Q: The target is a zeta toxin family protein from Actinomycetes, possibly a single domain of it, and the binder is a nanobody.

Target sequence: MPLLHLLAGPNGAGKSSYVRDVLAPATDLPFINAGEIAAAQWPEAQVEHAYEAARIAEAQRRERMAAGDSFISETVFSHPSKIRLVSDASDAGYLVHLHVIMVPVDLSVQRVLERVRRGGHDVPEKKIRERFERPWKNIASAIPLADVTEVFDNGSARSPFRLCATYQHGAPVGTPSYPAWTPGEMGA

Starting nanobody: QVQLAESGGGLVQAGGSLRLSCAASGRTSDLLGMGWFRQAPGKERDFVAGISRSGVLAYYADSVKGRFTITRDNYKNTLYLQMDSLKPEDTAVYYCKGIYYNPRTGRAEEVWGQGTLVTVSS

Predicted starting complex, target first:
Amino acid sequence: MPLLHLLAGPNGAGKSSYVRDVLAPATDLPFINAGEIAAAQWPEAQVEHAYEAARIAEAQRRERMAAGDSFISETVFSHPSKIRLVSDASDAGYLVHLHVIMVPVDLSVQRVLERVRRGGHDVPEKKIRERFERPWKNIASAIPLADVTEVFDNGSARSPFRLCATYQHGAPVGTPSYPAWTPGEMGA
Amino acid sequence: QVQLAESGGGLVQAGGSLRLSCAASGRTSDLLGMGWFRQAPGKERDFVAGISRSGVLAYYADSVKGRFTITRDNYKNTLYLQMDSLKPEDTAVYYCKGIYYNPRTGRAEEVWGQGTLVTVSS
Repeated sequence: MPLLHLLAGPNGAGKSSYVRDVLAPATDLPFINAGEIAAAQWPEAQVEHAYEAARIAEAQRRERMAAGDSFISETVFSHPSKIRLVSDASDAGYLVHLHVIMVPVDLSVQRVLERVRRGGHDVPEKKIRERFERPWKNIASAIPLADVTEVFDNGSARSPFRLCATYQHGAPVGTPSYPAWTPGEMGA
Repeated sequence: QVQLAESGGGLVQAGGSLRLSCAASGRTSDLLGMGWFRQAPGKERDFVAGISRSGVLAYYADSVKGRFTITRDNYKNTLYLQMDSLKPEDTAVYYCKGIYYNPRTGRAEEVWGQGTLVTVSS
């Protein structure tokens, strides 16, 4: 049975760091990521080609699923259509392991602002905060559809990626230890 | 500051079974992941099995699916590999790998055990 590792969470949460530092080395699986595609194919025009990179990533995911190959992917879950990514993988015979990376909103905003400013762009902070709030309802809706969900608190540099909740087919396993700042949609 | 020690290797006939253990010691609260790898003579080190952070989901290389079982005892900080229906091609040095957070460097780092030899005779 092929396995999909799906990383979920807002920009600035640490999804790519978790994959590169922990998940890919532990599983020896390929990571399909639109940001990495954009950086590789358009190193000086990544923002201009973000939509194209996302289409390439989607095509690569479809190709892997058609072949029955295990892989790692990520999404912010900003749009409800990303819930279908979980159900589509399940319908294709995948075990879906959802990894949710949580970060306090202020830290996410800080990290996003630093990245935008390095790229020579200026995006209003209010817009970044609005985008931060979008994914949590969709993530919560995806949890019952995944085979296993592990939720991580990435709010502390001293204890990164702290496992704070586990779900099996949407049912909690053990006692959750959600931080006080957990988005309400996550059922804290 | 995390140490891993494998045990349980040995010589076994084809069709036999072995159980490998990997005991973690030191700052085990910093462990982010653990798994089993193997290296046959003259070959690269290959993934065998991994386990999720909660221990609920296990992952296997295709060559060992249905024959090997990975488990974790969180009280003992010990990772196990139950190997059944062993074949001569399973002959290798088996390594436990850990990924831990090093607070001094602020980085995730790899740690490996010393390895334990498994020899499967026909």

How does this design sit on the target?

A: Every structure and binding effect described here is a computed prediction, not a measurement. Residues are numbered sequentially along each chain, without an antibody scheme.

The nanobody's CDR2 lies across target strands, where S52, R53 and S54 hydrogen-bond to the target's E150, and V56, L57 and Y59 cover a patch including the target's L3, H97 and V148. CDR3 meets a helical stretch, with I99 against the target's V22, P25 and A26, while Y101 reaches a target loop around P160. L32 in CDR1 and F47 in the framework also lean on the helical stretch.

Q: Each step is compared with the parent sequence, the best design up to that point. What does E110Q in CDR3 do?

A: It is predicted to boost binding. Glutamate and glutamine both only graze the target's P25, but the binder's R107 now forms a salt bridge with the target's D21. Removing a nearby negative charge may free the arginine to make that pairing. E110Q enters the parent sequence.

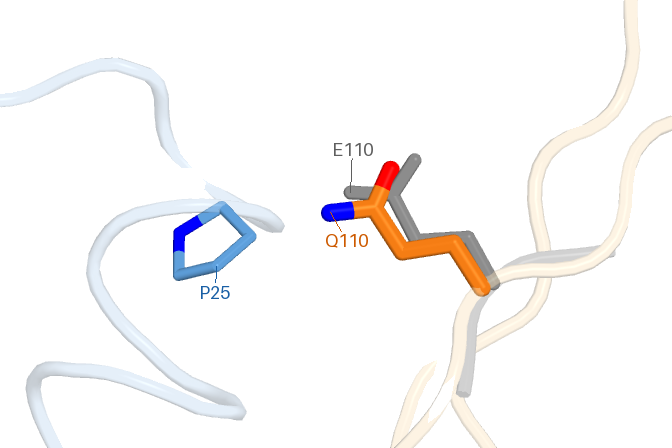
E110Q beside the target's P25, with the old side chain in gray, the new one in orange and target residues in blue. Dashes in these pictures mark polar contacts in a single prediction; a bond that most other predictions lack is treated as absent in the text.

Q: What about R107M, in the same loop?

A: That is a predicted loss. Uncharged methionine cannot take over the salt bridge to the target's D21 and finds no lasting contact, which suggests the charge pair contributes. R107 stays.

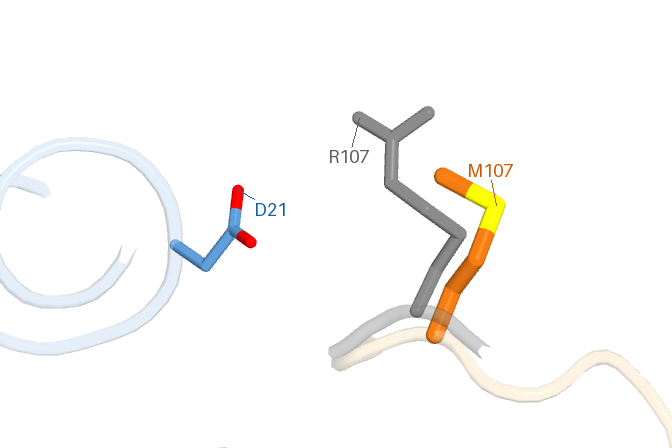
R107M with the target's D21.

Q: How does I99V in CDR3 fare?

A: It is predicted to be harmful. Isoleucine rests against the target's V22, P25 and A26, whereas valine only brushes D21, V22 and P25. One carbon shorter, it probably leaves this nonpolar spot underfilled, and it is dropped.

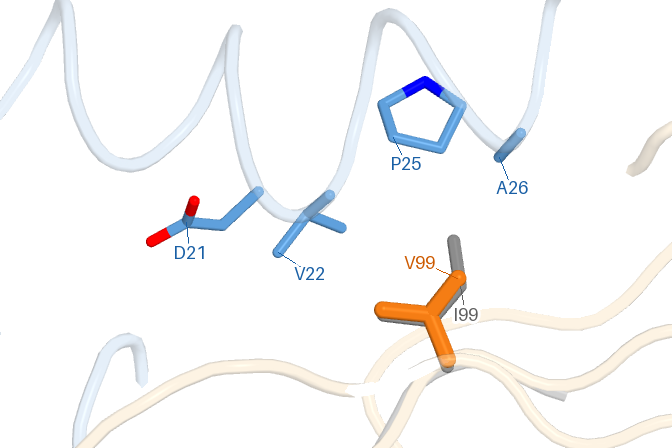
I99V among the target's D21, V22, P25 and A26.

Q: And Y101F, also in CDR3?

A: This replacement is predicted to be helpful. Tyrosine hydrogen-bonds to the backbone of the target's A157 and touches P160. Phenylalanine gives up the bond and lies against both R158 and P160. The loop seems to reward a well-seated ring more than a hydroxyl, which must shed water to bind. Y101F joins E110Q in the parent sequence.

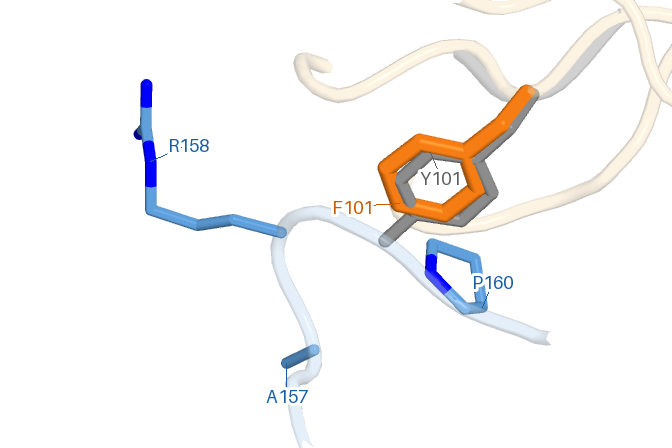
Y101F near the target's A157, R158 and P160.

Q: What does I99V do with F101 in place?

A: It brings a large predicted loss. Valine holds on to the target's V22 but loses P25 and A26, again pointing to insufficient reach. The contacts do not explain why the cost is greater here. I99 remains.

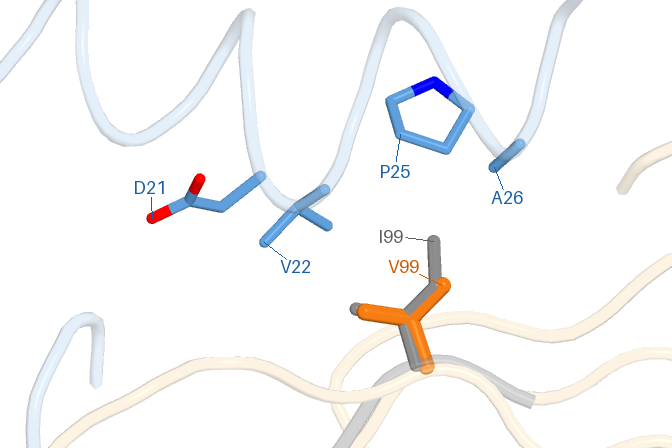
I99V with the target's D21, V22, P25 and A26.

Q: What comes of A108L in CDR3?

A: It is predicted to be harmless, leaving binding about the same. Leucine keeps alanine's contact with the target's D21 and adds F161. The binder's L32 also reaches F161, and its F47 meets the target's A26. There is evidently room for a larger side chain, but the added contacts bring no clear benefit, so the parent sequence keeps alanine.

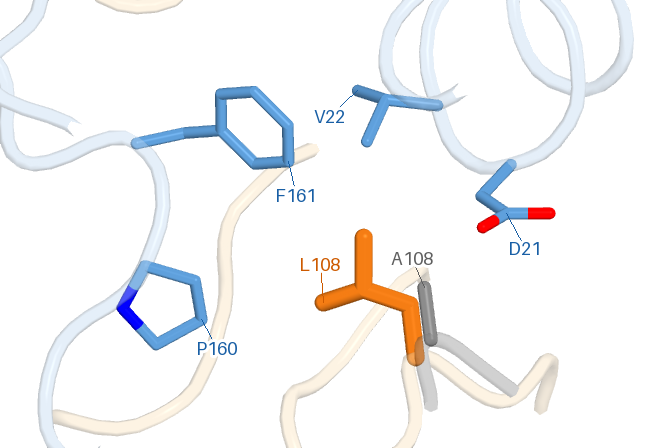
A108L near the target's D21, V22, P160 and F161.

Q: Over in CDR2, what is the effect of S52N?

A: It is predicted to diminish binding sharply. Like serine, asparagine hydrogen-bonds to the target's E150, and it also presses against that residue and H97. Meanwhile the binder's S54 loses its close packing with E150. The bulkier side chain may disturb the loop's fit around the glutamate, and S52 is retained.

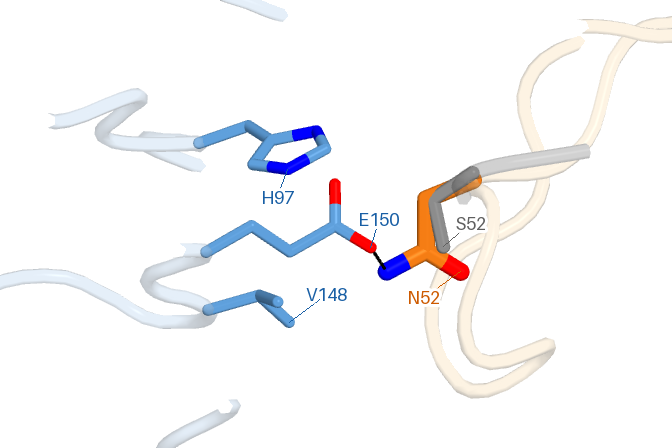
S52N with the target's H97, V148 and E150.

Q: And S54D, two positions along?

A: The predicted loss is large, and the complex can no longer be modelled with confidence. Serine bonds to the target's E150 through both backbone and hydroxyl, and sits against T166. Aspartate would put a negative charge beside that glutamate, so repulsion is a likely cause, though there are no reliable new contacts to inspect. Serine stays.

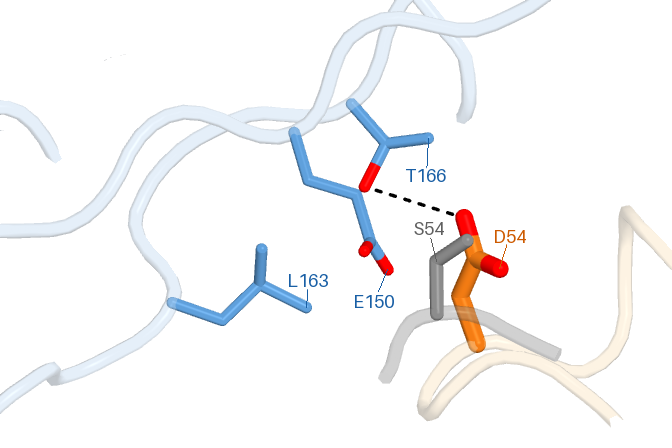
S54D with the target's E150, L163 and T166.

Q: Between those serines lies R53. How does R53H turn out?

A: It is predicted to be very harmful and is not kept. Arginine bonds through its backbone to the target's E150, lies against F152 and hydrogen-bonds to the backbone of F161. Histidine preserves the E150 and F152 contacts and adds L163, but loses the F161 bond, probably because it is too short.

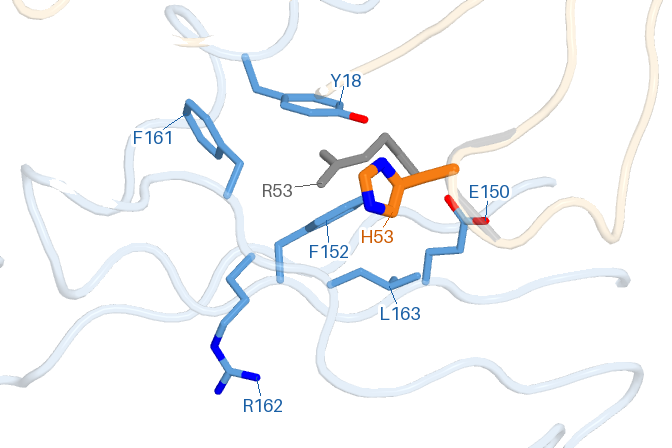
R53H with the target's Y18, E150, F152, F161 and L163.

Q: What about R53M?

A: Methionine gives a large predicted loss, so it is set aside. Long and flexible, it still touches the target's F152, and the backbone bond to E150 survives. However, it has no side-chain donor for F161, suggesting that imitating arginine's nonpolar stem is not enough.

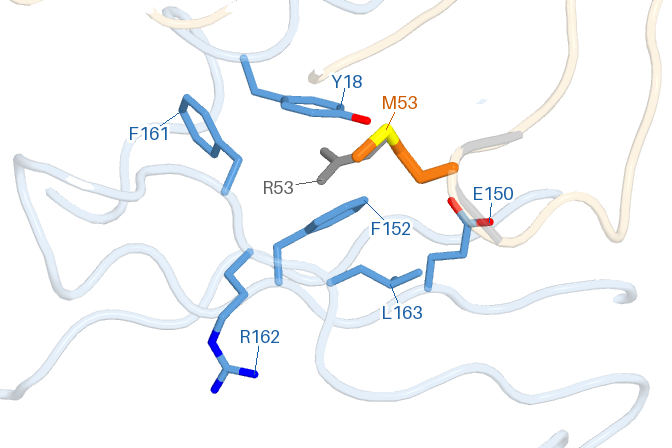
R53M with the target's E150, F152 and F161.

Q: And R53I?

A: This is predicted to diminish binding greatly. Isoleucine meets the target's F152 and L163, but the bonds to both E150 and F161 disappear. Nonpolar contact apparently cannot make up for them, and arginine remains.

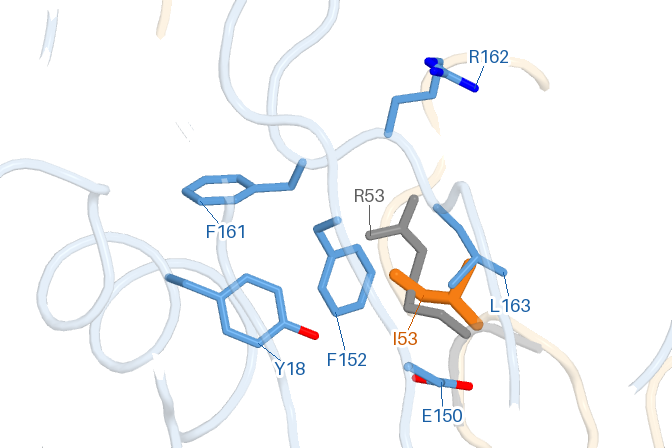
R53I near the target's E150, F152, F161 and L163.

Q: What happens when R53D reverses the charge?

A: A large loss is predicted, and the parent sequence is unchanged. The backbone bond to the target's E150 and the contact with F152 persist, but aspartate cannot donate a hydrogen bond to F161. Its charge may be unwelcome near E150, although the neutral replacements fare badly too.

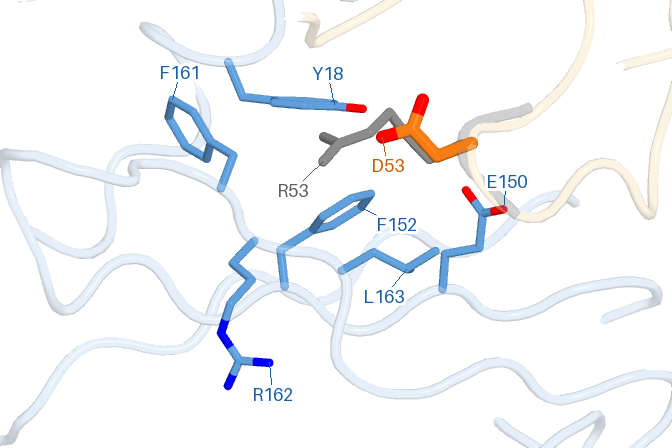
R53D with the target's E150, F152 and F161.

Q: Back in CDR3, what does I99M do?

A: It is predicted to be strongly harmful. Isoleucine's firm contact with the target's V22, P25 and A26 gives way to glancing touches on D21, V22 and A26. Taken with valine, this suggests the site needs both sufficient size and a compact, branched shape. I99 is kept.

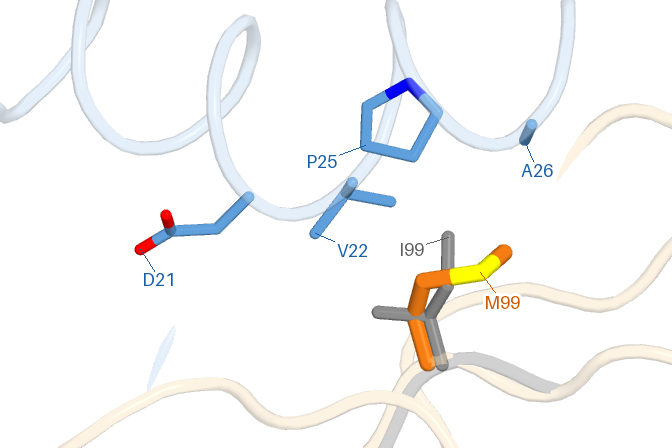
I99M among the target's D21, V22, P25 and A26.

Q: How about R53K in CDR2?

A: It too is a large predicted loss and is discarded. Lysine touches the target's L163 but loses arginine's contacts with E150, F152 and F161, so positive charge alone seems insufficient. All these replacements of R53 lose the F161 bond, which may depend on arginine's reach and its flat, hydrogen-donating tip.

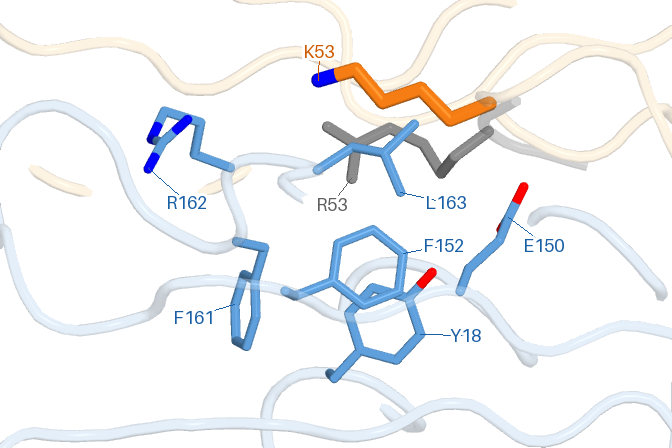
R53K with the target's E150, F152, F161 and L163.

Q: What does G33A in CDR1 change?

A: It yields a predicted gain. Glycine has no consistent contact, while alanine's methyl lightly touches the target's V22 and A26. Elsewhere, the binder's R53 picks up the target's L163, and its framework K65 hydrogen-bonds to the backbone of the target's M1. Alanine may fill a small gap or steady the loop, though its own faint contacts hardly explain the gain. G33A is carried into the parent sequence.

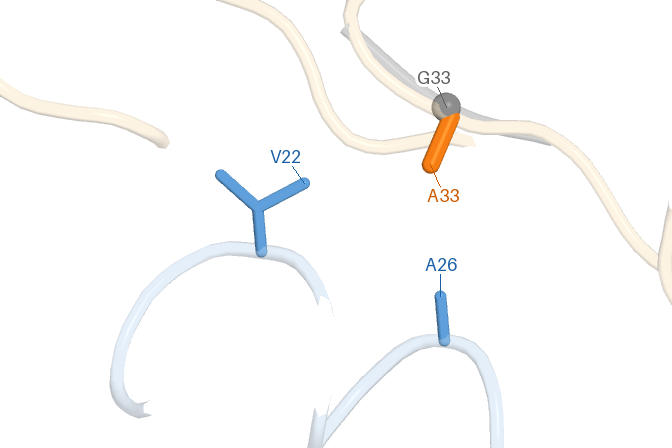
G33A beside the target's V22 and A26.

Q: And S52R in CDR2?

A: It is predicted to diminish binding severely, with no trustworthy placement of the nanobody. Arginine might seem a natural partner for the target's E150, but serine already bonds to it in what appears to be a tight space. As with asparagine, crowding is a plausible cause. S52 stays.

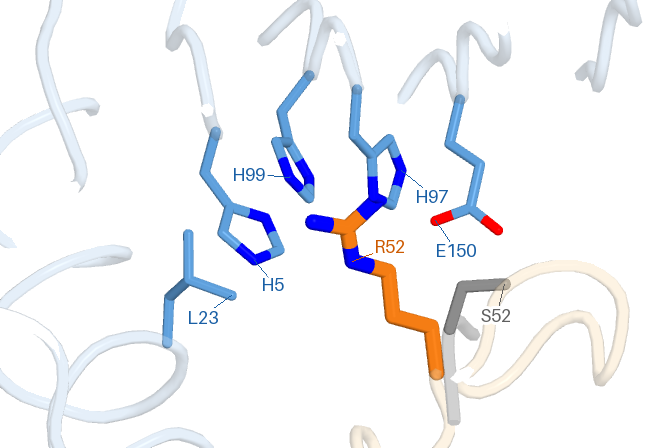
S52R laid onto the earlier design's pose, with the target's H5, L23, H97, H99 and E150.

Q: Which design is best overall?

A: The one combining G33A, Y101F and E110Q. Its interface is modelled with confidence, and it is predicted to bind far better than the starting design.

Final nanobody: QVQLAESGGGLVQAGGSLRLSCAASGRTSDLLAMGWFRQAPGKERDFVAGISRSGVLAYYADSVKGRFTITRDNYKNTLYLQMDSLKPEDTAVYYCKGIYFNPRTGRAEQVWGQGTLVTVSS

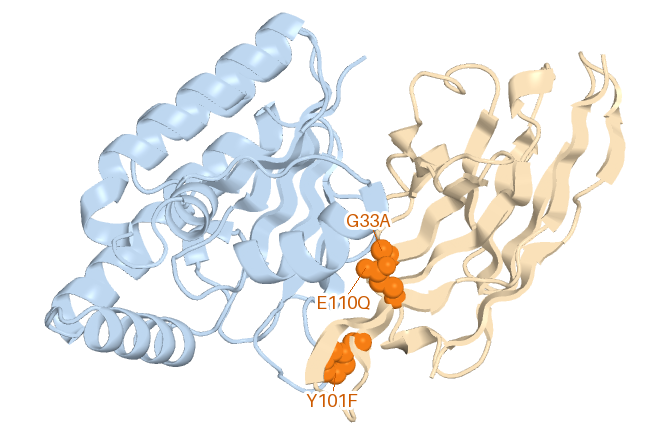
The final complex, with the target in pale blue, the binder in pale orange and side chains that differ from the start as orange spheres.

Q: What does this target want from a binder?

A: Around the target's E150, the predictions favor small hydrogen-bonding serines at binder positions 52 and 54. Between them they favor arginine at 53, which in the final model bonds to the target's Y18, E150 and F161 and rests against F152 and L163. The binder's V56, L57 and Y59 cover the adjoining strands, though no step tests them.

Along the target's helical stretch, the predictions favor isoleucine at binder position 99 against V22, P25 and A26, and alanine over glycine at 33. They prefer arginine at 107, within reach of the target's D21, with neutral glutamine at 110. Against the target's R158 and P160, they prefer phenylalanine to tyrosine at 101.

They disfavor enlarging binder residue 52, placing an acid at 54, replacing R53 even with lysine, removing the charge at 107, or shortening or unbranching the side chain at 99. Extra bulk at 108 is tolerated but brings no predicted gain.